Nanobody design against a Pseudostreptobacillus hongkongensis endonuclease

The target is an endonuclease from Pseudostreptobacillus hongkongensis, possibly one domain of the full protein. The site is a patch of helices and loops where exposed leucines sit among polar side chains and backbone groups.

Target sequence: MNEKCSRCSKIRNEVYDKNSRDKEAQVFYNSRDWKLTRKKVMSKYNYLDLYALKVLGKLVQADVVHHIVEFREDKSKALDVSNLIPLSHQSHNLIHALYDKSKQSKNETIQLLKKLLQM

Starting nanobody: QVQLQESGGGLVQAGGSLRLSCAASGQIKSVDAMGWFRQAPGKEREFVALIVLRNGKKYYADSVQGRFTISRDNAETTVYLQMNSLKPEDTAVYYCAAFTFRPDDEGEPTVYWGQGTQVTVSS

Structure prediction before any mutation:
Amino acid sequence: MNEKCSRCSKIRNEVYDKNSRDKEAQVFYNSRDWKLTRKKVMSKYNYLDLYALKVLGKLVQADVVHHIVEFREDKSKALDVSNLIPLSHQSHNLIHALYDKSKQSKNETIQLLKKLLQM
Amino acid sequence: QVQLQESGGGLVQAGGSLRLSCAASGQIKSVDAMGWFRQAPGKEREFVALIVLRNGKKYYADSVQGRFTISRDNAETTVYLQMNSLKPEDTAVYYCAAFTFRPDDEGEPTVYWGQGTQVTVSS
């Protein structure tokens, strides 16, 4: 008799759900619309890491285009240029740490990033 | 290599104006952006203004927005910082910087720095 472990089932379901969301994100990030939008945003901000420039006082070239409201939170903003900011990997890691710190820190960071785009 | 020569610093009364100049020479075709940073005693160097040479896009720190203007002279790759409505808190050493983008995925860009010029704003 194969015993069905409820903890094993929960872990398996969590891995499946994560893999399904990862696949949806992979499809989006490989899409033509995303690649064109990323290039447009990078060119608009001259490949500059805006967080490094205006917050850290450093000249750093951008590596990625970050979703201010993350893709998994609101897919309707995924191609919205007002939700997209160029960052280096280094700044991107800092921003994620701030998002993970607390809900208040995340909300403050979101407002900061939106302000950087307007400058 | 890129060499930067700054001028225009000095002593000015609050409310006054100064114009800083930075002339770039050397391998100037590789320079993608030029700008100004400043450092007050006991503080970290902070961003002031940047101009992207290809398209003229300008960026300013919040503390100087509306008072300072960055511009360039295309003929000699000279960048200017017009500083109006100066305040005592603008007192700092101002550094010119030139910024060369690297090819894709190649680490940090090269930054060249000038020697700095003192700006002192008296009350």
């Amino acid at each position: 008799m194969n015993e069905k472990c409820s903890r094993c089932s929960k872990i398996r379901n969590e891995v499946y759900d994560k893999n399904s969301r990862d696949k949806e994100a992979q499809v989006f990030y490989n899409s033509r619309d995303w690649k064109l939008t990323r290039k447009k945003v990078m060119s608009k901000y001259n490949y500059l890491d805006l967080y490094a420039l205006k917050v850290l006082g450093k000249l750093v070239q951008a590596d990625v285009v970050h979703h201010i409201v993350e893709f998994r939170e609101d897919k309707s903003k995924a191609l919205d240029v007002s939700n997209l900011i160029p960052l280096s990997h280094q700044s991107h890691n800092l921003i994620h740490a701030l998002y993970d710190k607390s809900k208040q820190s995340k909300n403050e960071t979101i407002q900061l990033l939106k302000k950087l785009l307007q400058m | 290599q890129v060499q930067l020569q700054e001028s225009g610093g000095g002593l000015v009364q609050a409310g006054g104006s100064l114009r800083l100049s930075c002339a770039a020479s050397g391998q100037i075709k590789s320079v993608d952006a030029m700008g100004w940073f400043r450092q007050a005693p006991g503080k970290e160097r902070e961003f002031v203004a940047l101009i992207v040479l290809r398209n003229g896009k300008k960026y300013y720190a919040d503390s100087v927005q509306g008072r300072f203007t960055i511009s360039r002279d295309n003929a000699e790759t000279t960048v200017y910082l017009q500083m109006n409505s100066l305040k005592p808190e603008d007192t700092a050493v101002y550094y010119c910087a030139a910024f060369t983008f690297r090819p894709d995925d190649e680490g940090e860009p090269t930054v060249y720095w000038g020697q700095g010029t003192q700006v002192t704003v008296s009350s």

Numbering is sequential along each chain, not by an antibody scheme. All structures and binding outcomes here are a model's in silico predictions, not measurements.

At the start, the binder's CDR2 hydrogen bonds to target N46, its CDR3 lies against target L48 and L59 through Q61, and framework F37 and F47 cover the stretch from target L53 to L59. Each mutant is made from, and compared with, the working design, the best one so far.

The first mutant is K57Q in CDR2. Computed binding goes up, and it becomes the working design. Both lysine and glutamine only graze target N46, so no new contact explains the gain. Shedding a positive charge near a lysine-rich surface may help.

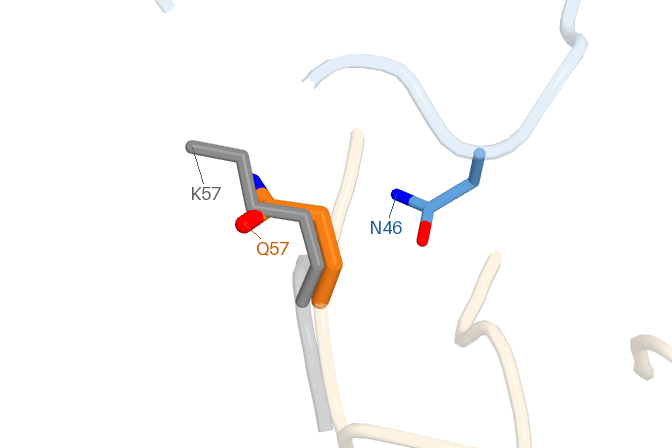
K57Q beside target N46, with the old side chain gray, the new one orange and target residues blue. In every panel, a dashed line is a polar contact in that particular model; some don't hold up in repeat predictions, and the text doesn't count them.

P109I, in CDR3, is predicted to be deleterious. The proline has only marginal contact with target Q61, yet the mutant cannot be placed reliably on the target. The ring may matter for restraining the loop, which isoleucine cannot do in the same way.

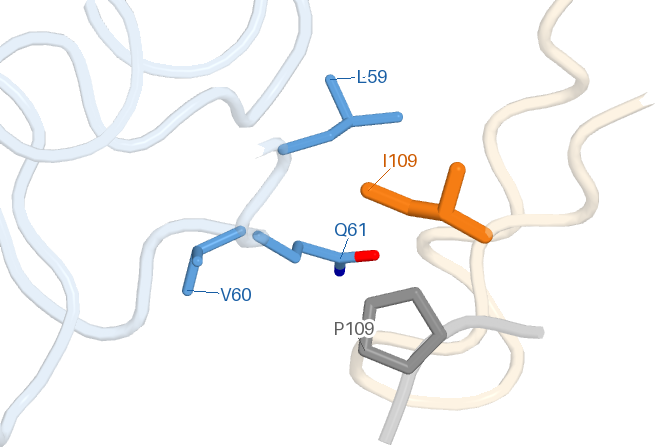
P109I with target L59, V60 and Q61.

The CDR2 replacement V52P is predicted to be neutral and is not kept. Proline rests against target N46 just as valine does, suggesting that either compact nonpolar side chain serves here.

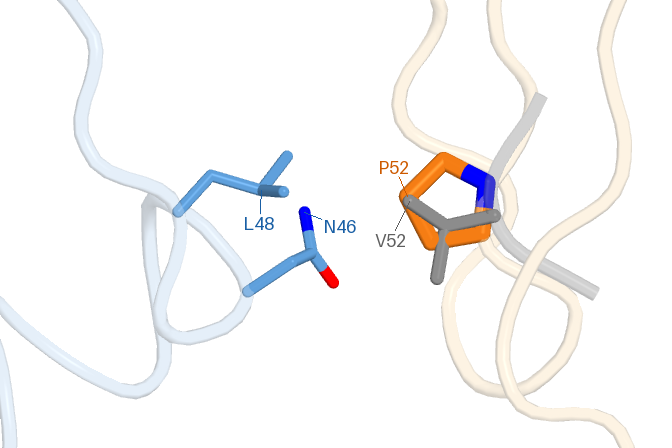
V52P with target N46 and L48.

R54Y in CDR2 is paired with R102G in CDR3. Computed binding goes down sharply, and no dependable pose emerges. Binder R54 only brushes target S43 and N46, whereas R102 lies against target Q61, bonds to it through the backbone and forms a salt bridge with target D63. Losing that arginine is the likelier cause, though the pair is not separated.

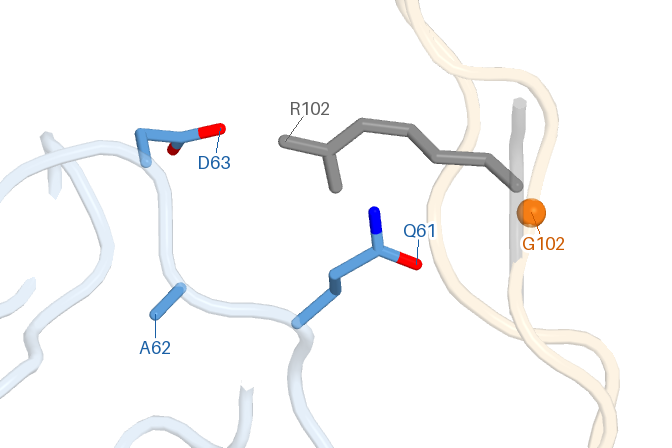
R102G with target Q61, A62 and D63.

For F101L with D104R, both in CDR3, the predicted effect is strongly positive, and both are carried forward. The phenylalanine contacts target L48 and Q61, while the leucine contacts target N46 and L48. Binder D104 has no lasting contact, but R104 hydrogen bonds to the backbone of target Q61 and forms a salt bridge with target D63. Binder Q57 also gains hydrogen bonds to target N46 and the K44 backbone. Swapping an acid for a base near a target aspartate makes chemical sense, but neither replacement can take the credit alone.

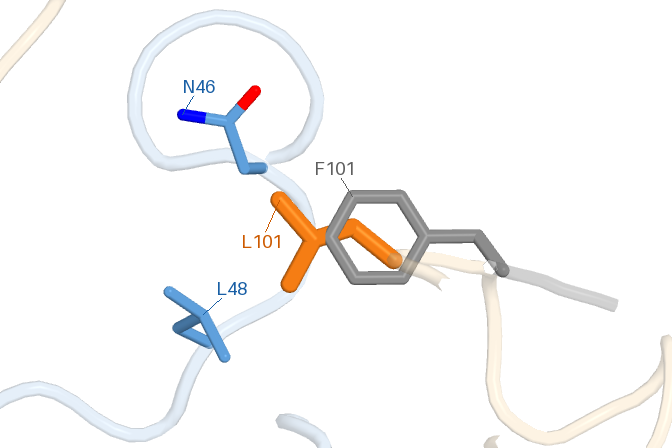
F101L with target N46 and L48, the old binder overlaid on the new pose.

R102D with P103G, in CDR3, is predicted to be strongly deleterious. Before the change, the backbone of binder R102 bonds to target Q61 and P103 rests on target Y47; afterwards the pose is uncertain. An acid near target D63 and a more flexible loop could each contribute.

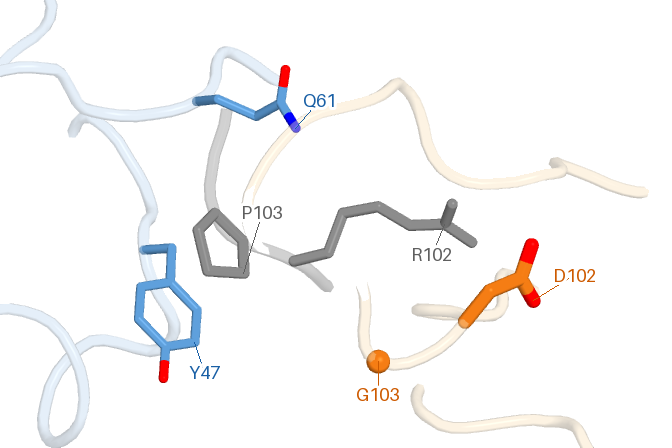
R102D and P103G with target Y47 and Q61, overlaid on the earlier pose.

With V52N and K58M in CDR2, computed binding goes down steeply. The asparagine adds a hydrogen bond to target N46, and the methionine loses the lysine's faint contact with target M119. The binder also shifts, gaining some contacts but breaking the backbone hydrogen bond between its F47 and target G57. A new local bond need not improve the whole interface.

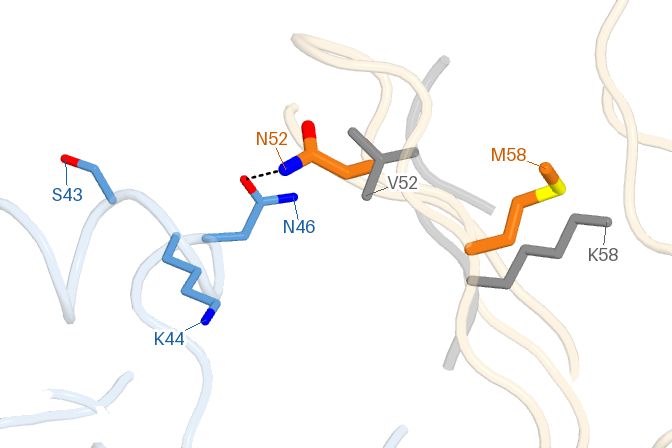
V52N and K58M with target S43, K44 and N46.

The CDR3 pair G107L and E108Y has a strongly negative predicted effect. Binder G107 makes a backbone hydrogen bond to target Q61, which E108 just reaches, and the mutant has no reliable pose. Glycine may allow a turn or close approach that bulkier residues obstruct.

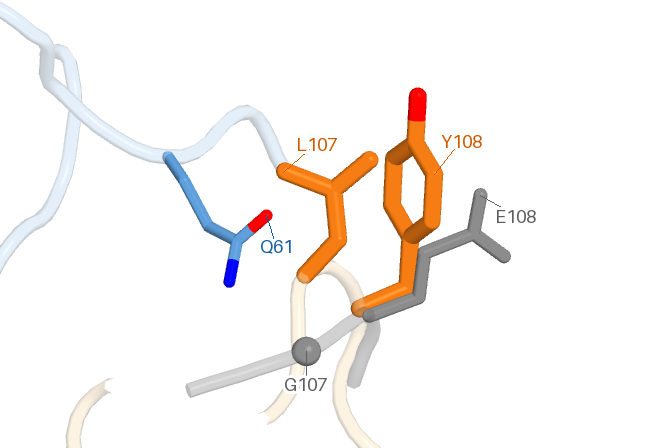
G107L and E108Y with target Q61, overlaid on the earlier pose.

Next come Y59W in CDR2 and L101I in CDR3, and computed binding goes down markedly. Binder Y59 hydrogen bonds to target N46 and the Y45 backbone while nestling among target Y45, L48, L50, L53 and M119. Tryptophan keeps much of that packing but makes neither bond, plausibly because it lacks the hydroxyl. The isoleucine retains target L48 and loses target N46.

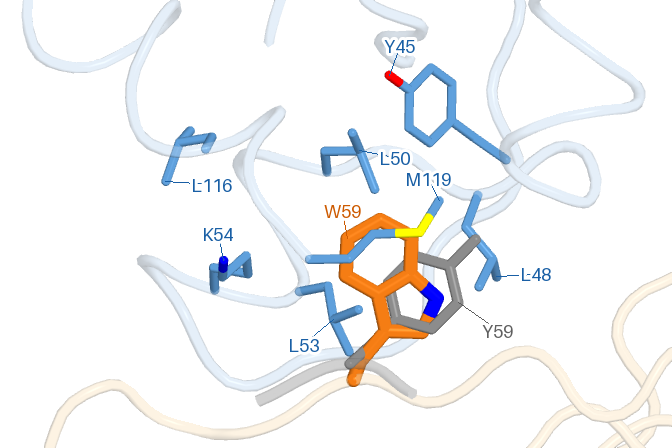
Y59W with target Y45, L48, L50, L53, K54, L116 and M119.

E106Y in CDR3 is predicted to be highly deleterious. Neither side chain has a persistent target contact, so the cause appears indirect. Contacts rearrange elsewhere, and the hydrogen bonds from binder F47 to target G57 and from binder Q57 to target K44 disappear.

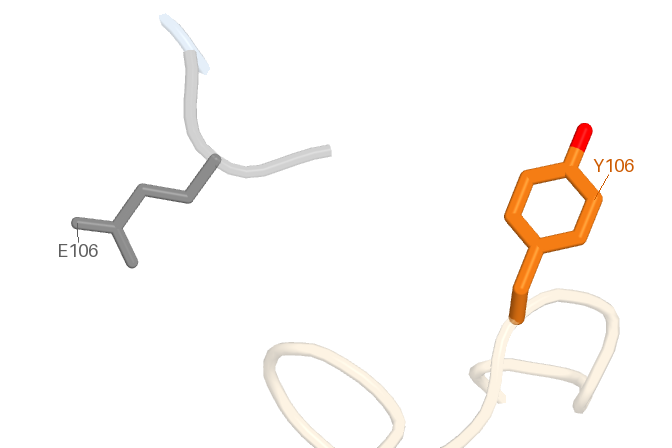
E106Y, with the old binder overlaid on the new pose and no target residue close enough to draw.

For F99I with L101G, in CDR3, the predicted effect is strongly negative. Binder F99 covers target L59 and binder L101 covers target N46 and L48. With both made smaller, the binder finds no convincing placement, probably because too much nonpolar surface is removed at once.

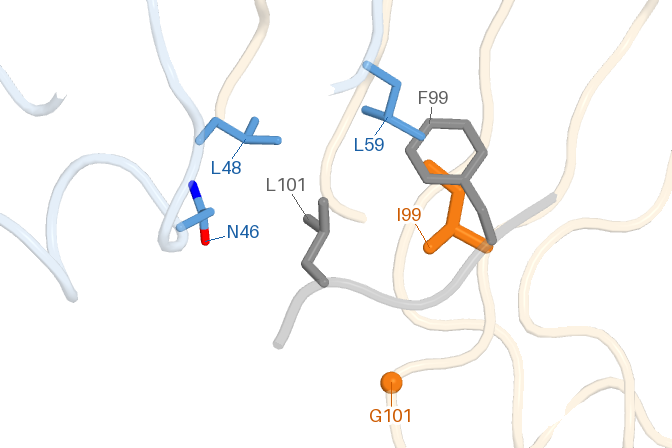
F99I and L101G with target N46, L48 and L59, overlaid on the earlier pose.

A33M in CDR1 and P103R in CDR3 are together predicted to be beneficial, and both enter the working design. Methionine reaches target N46 and L48, where alanine makes no steady contact, while arginine gives up the proline's contact with target Y47. The pose shifts, bringing binder F37 onto target G57 and L59 and binder L50 onto target L48. Fuller burial of the target leucines is a plausible explanation, although the two replacements are not tested apart.

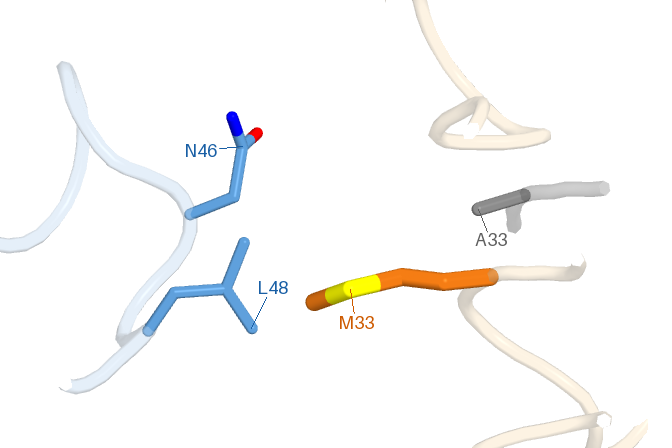
A33M with target N46 and L48.

L101I on its own leaves computed binding essentially unchanged and is not adopted. In the current pose, leucine and isoleucine both lie against target Y47 and Q61. This points to Y59W as the main cost in the earlier pair, though the background has since changed.

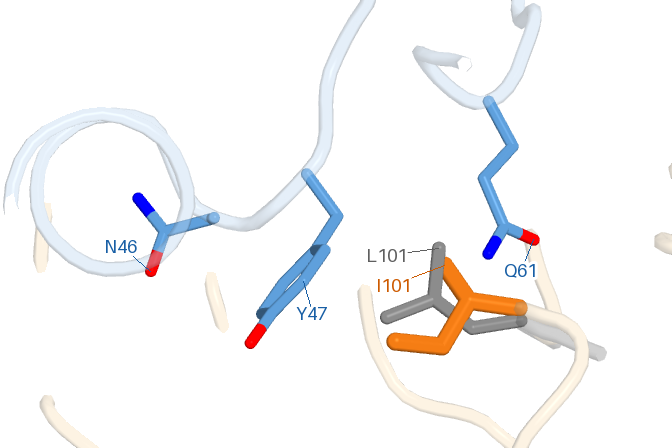
L101I with target N46, Y47 and Q61.

Combining N55Y in CDR2 with A97V in CDR3 makes computed binding go down. Valine fits more closely against target L59 than alanine does, but tyrosine loses the asparagine's hydrogen bond to target N46 and hardly reaches it. The lost bond may outweigh the added packing.

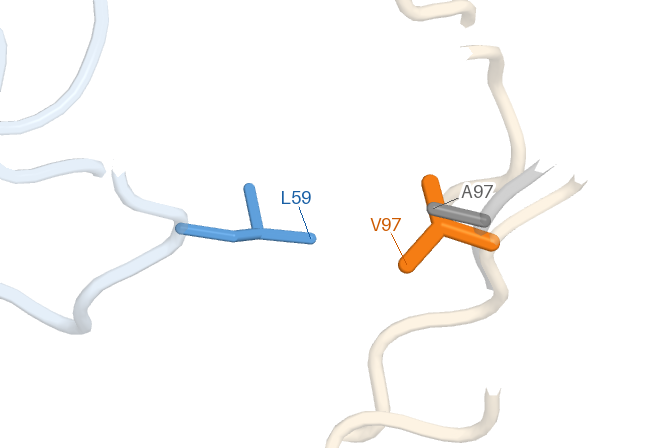
A97V with target L59.

R54A in CDR2 with F99Y in CDR3 has a negative predicted effect. Alanine drops only a glancing contact with target N46. Binder F99 spans target L48, L59, V60 and Q61, whereas tyrosine gains a hydrogen bond to the target Q61 backbone but leaves L48. Binder L101 and P109 also lose contacts, so the hydroxyl may displace the loop, although R54A could share the cost.

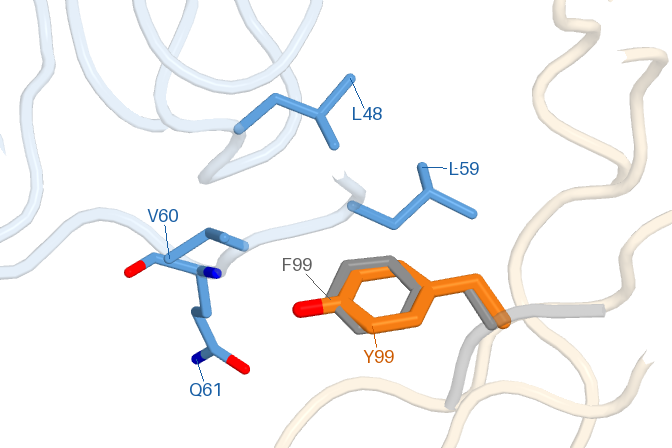
F99Y with target L48, L59, V60 and Q61.

The single replacement L101Y is predicted to be deleterious. Tyrosine hydrogen bonds to the backbone of target N46 and keeps target Q61, but gives up target Y47. Binder F99 comes away from target L48 and V60, and binder P109 from target Q61, suggesting that the ring crowds its neighbours.

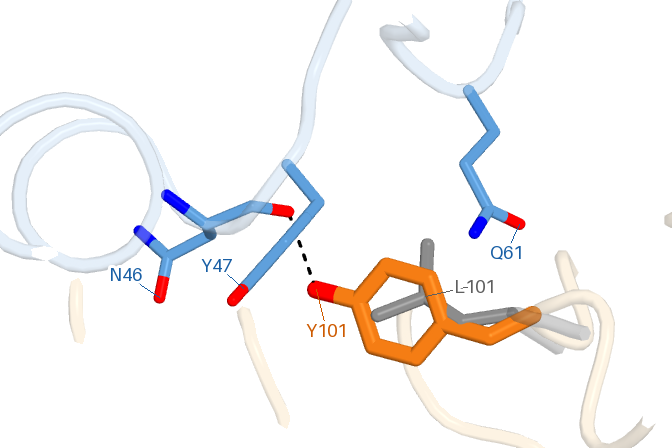
L101Y with target N46, Y47 and Q61.

With L101V, computed binding goes down. Valine retains target Q61 but not target Y47, and binder N55 loses its bond to target N46. Taken with the isoleucine and tyrosine results, this suggests that the position suits an aliphatic side chain of about leucine's size.

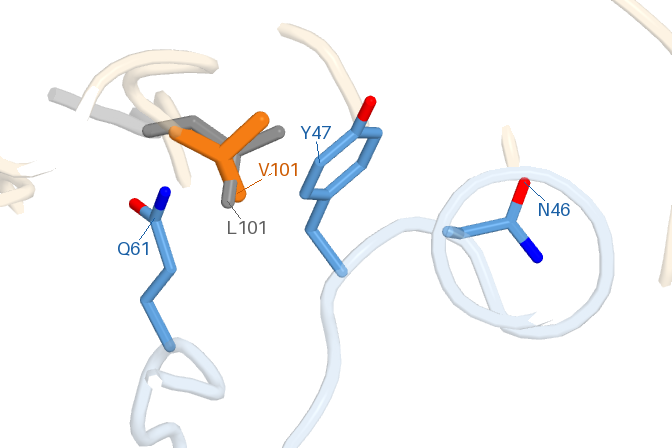
L101V with target N46, Y47 and Q61.

L50P in CDR2 with P109R in CDR3 is predicted to be strongly deleterious. Binder L50 touches target L48, L53 and L59, but proline keeps only L59, and the arginine makes less contact with target Q61 than P109 does. The pose moves, separating binder M33 and Q57 from target N46. Lost packing and altered backbone geometry may both contribute.

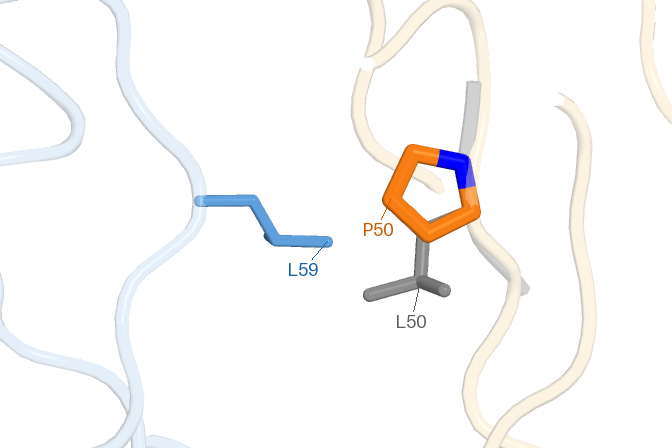
L50P with target L59, the old binder overlaid on the new pose.

The best design overall carries A33M, K57Q, F101L, P103R and D104R. Its computed binding is far above that of the starting nanobody, and its interface is modelled with confidence.

Final sequence: QVQLQESGGGLVQAGGSLRLSCAASGQIKSVDMMGWFRQAPGKEREFVALIVLRNGQKYYADSVQGRFTISRDNAETTVYLQMNSLKPEDTAVYYCAAFTLRRRDEGEPTVYWGQGTQVTVSS

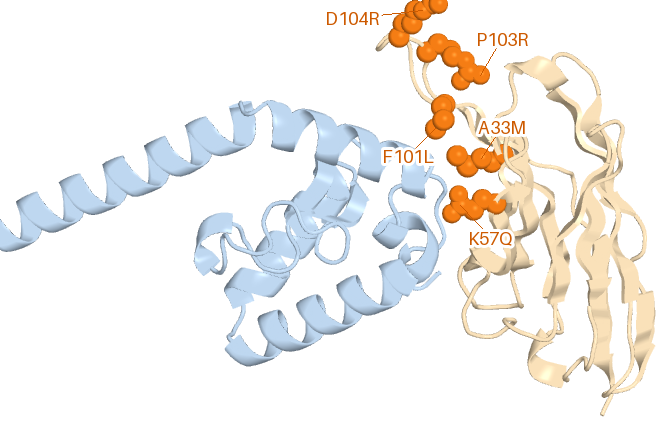
The final complex, with the target pale blue, the binder pale orange and the side chains that differ from the start as orange spheres.

For this target, the predictions favor nonpolar cover over its L48, L53 and L59, supplied by binder M33, F37, F47, L50, F99 and V111. Target N46 suits hydrogen-bonding partners, namely the amides of binder N55 and Q57 and the tyrosine at binder position 59, which also bonds to the target Y45 backbone. Binder position 101 does best with leucine or isoleucine against target Y47 and Q61.

At the edges, the predictions favor complementary charge, with binder D62 meeting target K115 and an arginine in CDR3 meeting target D63. In the final model that arginine is R102, which also bonds to target Q61, while R104 no longer makes a steady contact.

The predictions argue against removing binder R102, shrinking the nonpolar side chains, or trading packing for one extra hydrogen bond. They also favor leaving binder E106, G107 and P109 alone, since these may shape CDR3 while touching the target little or not at all. Much of this evidence comes from paired replacements, so it is firmest where a position is changed on its own.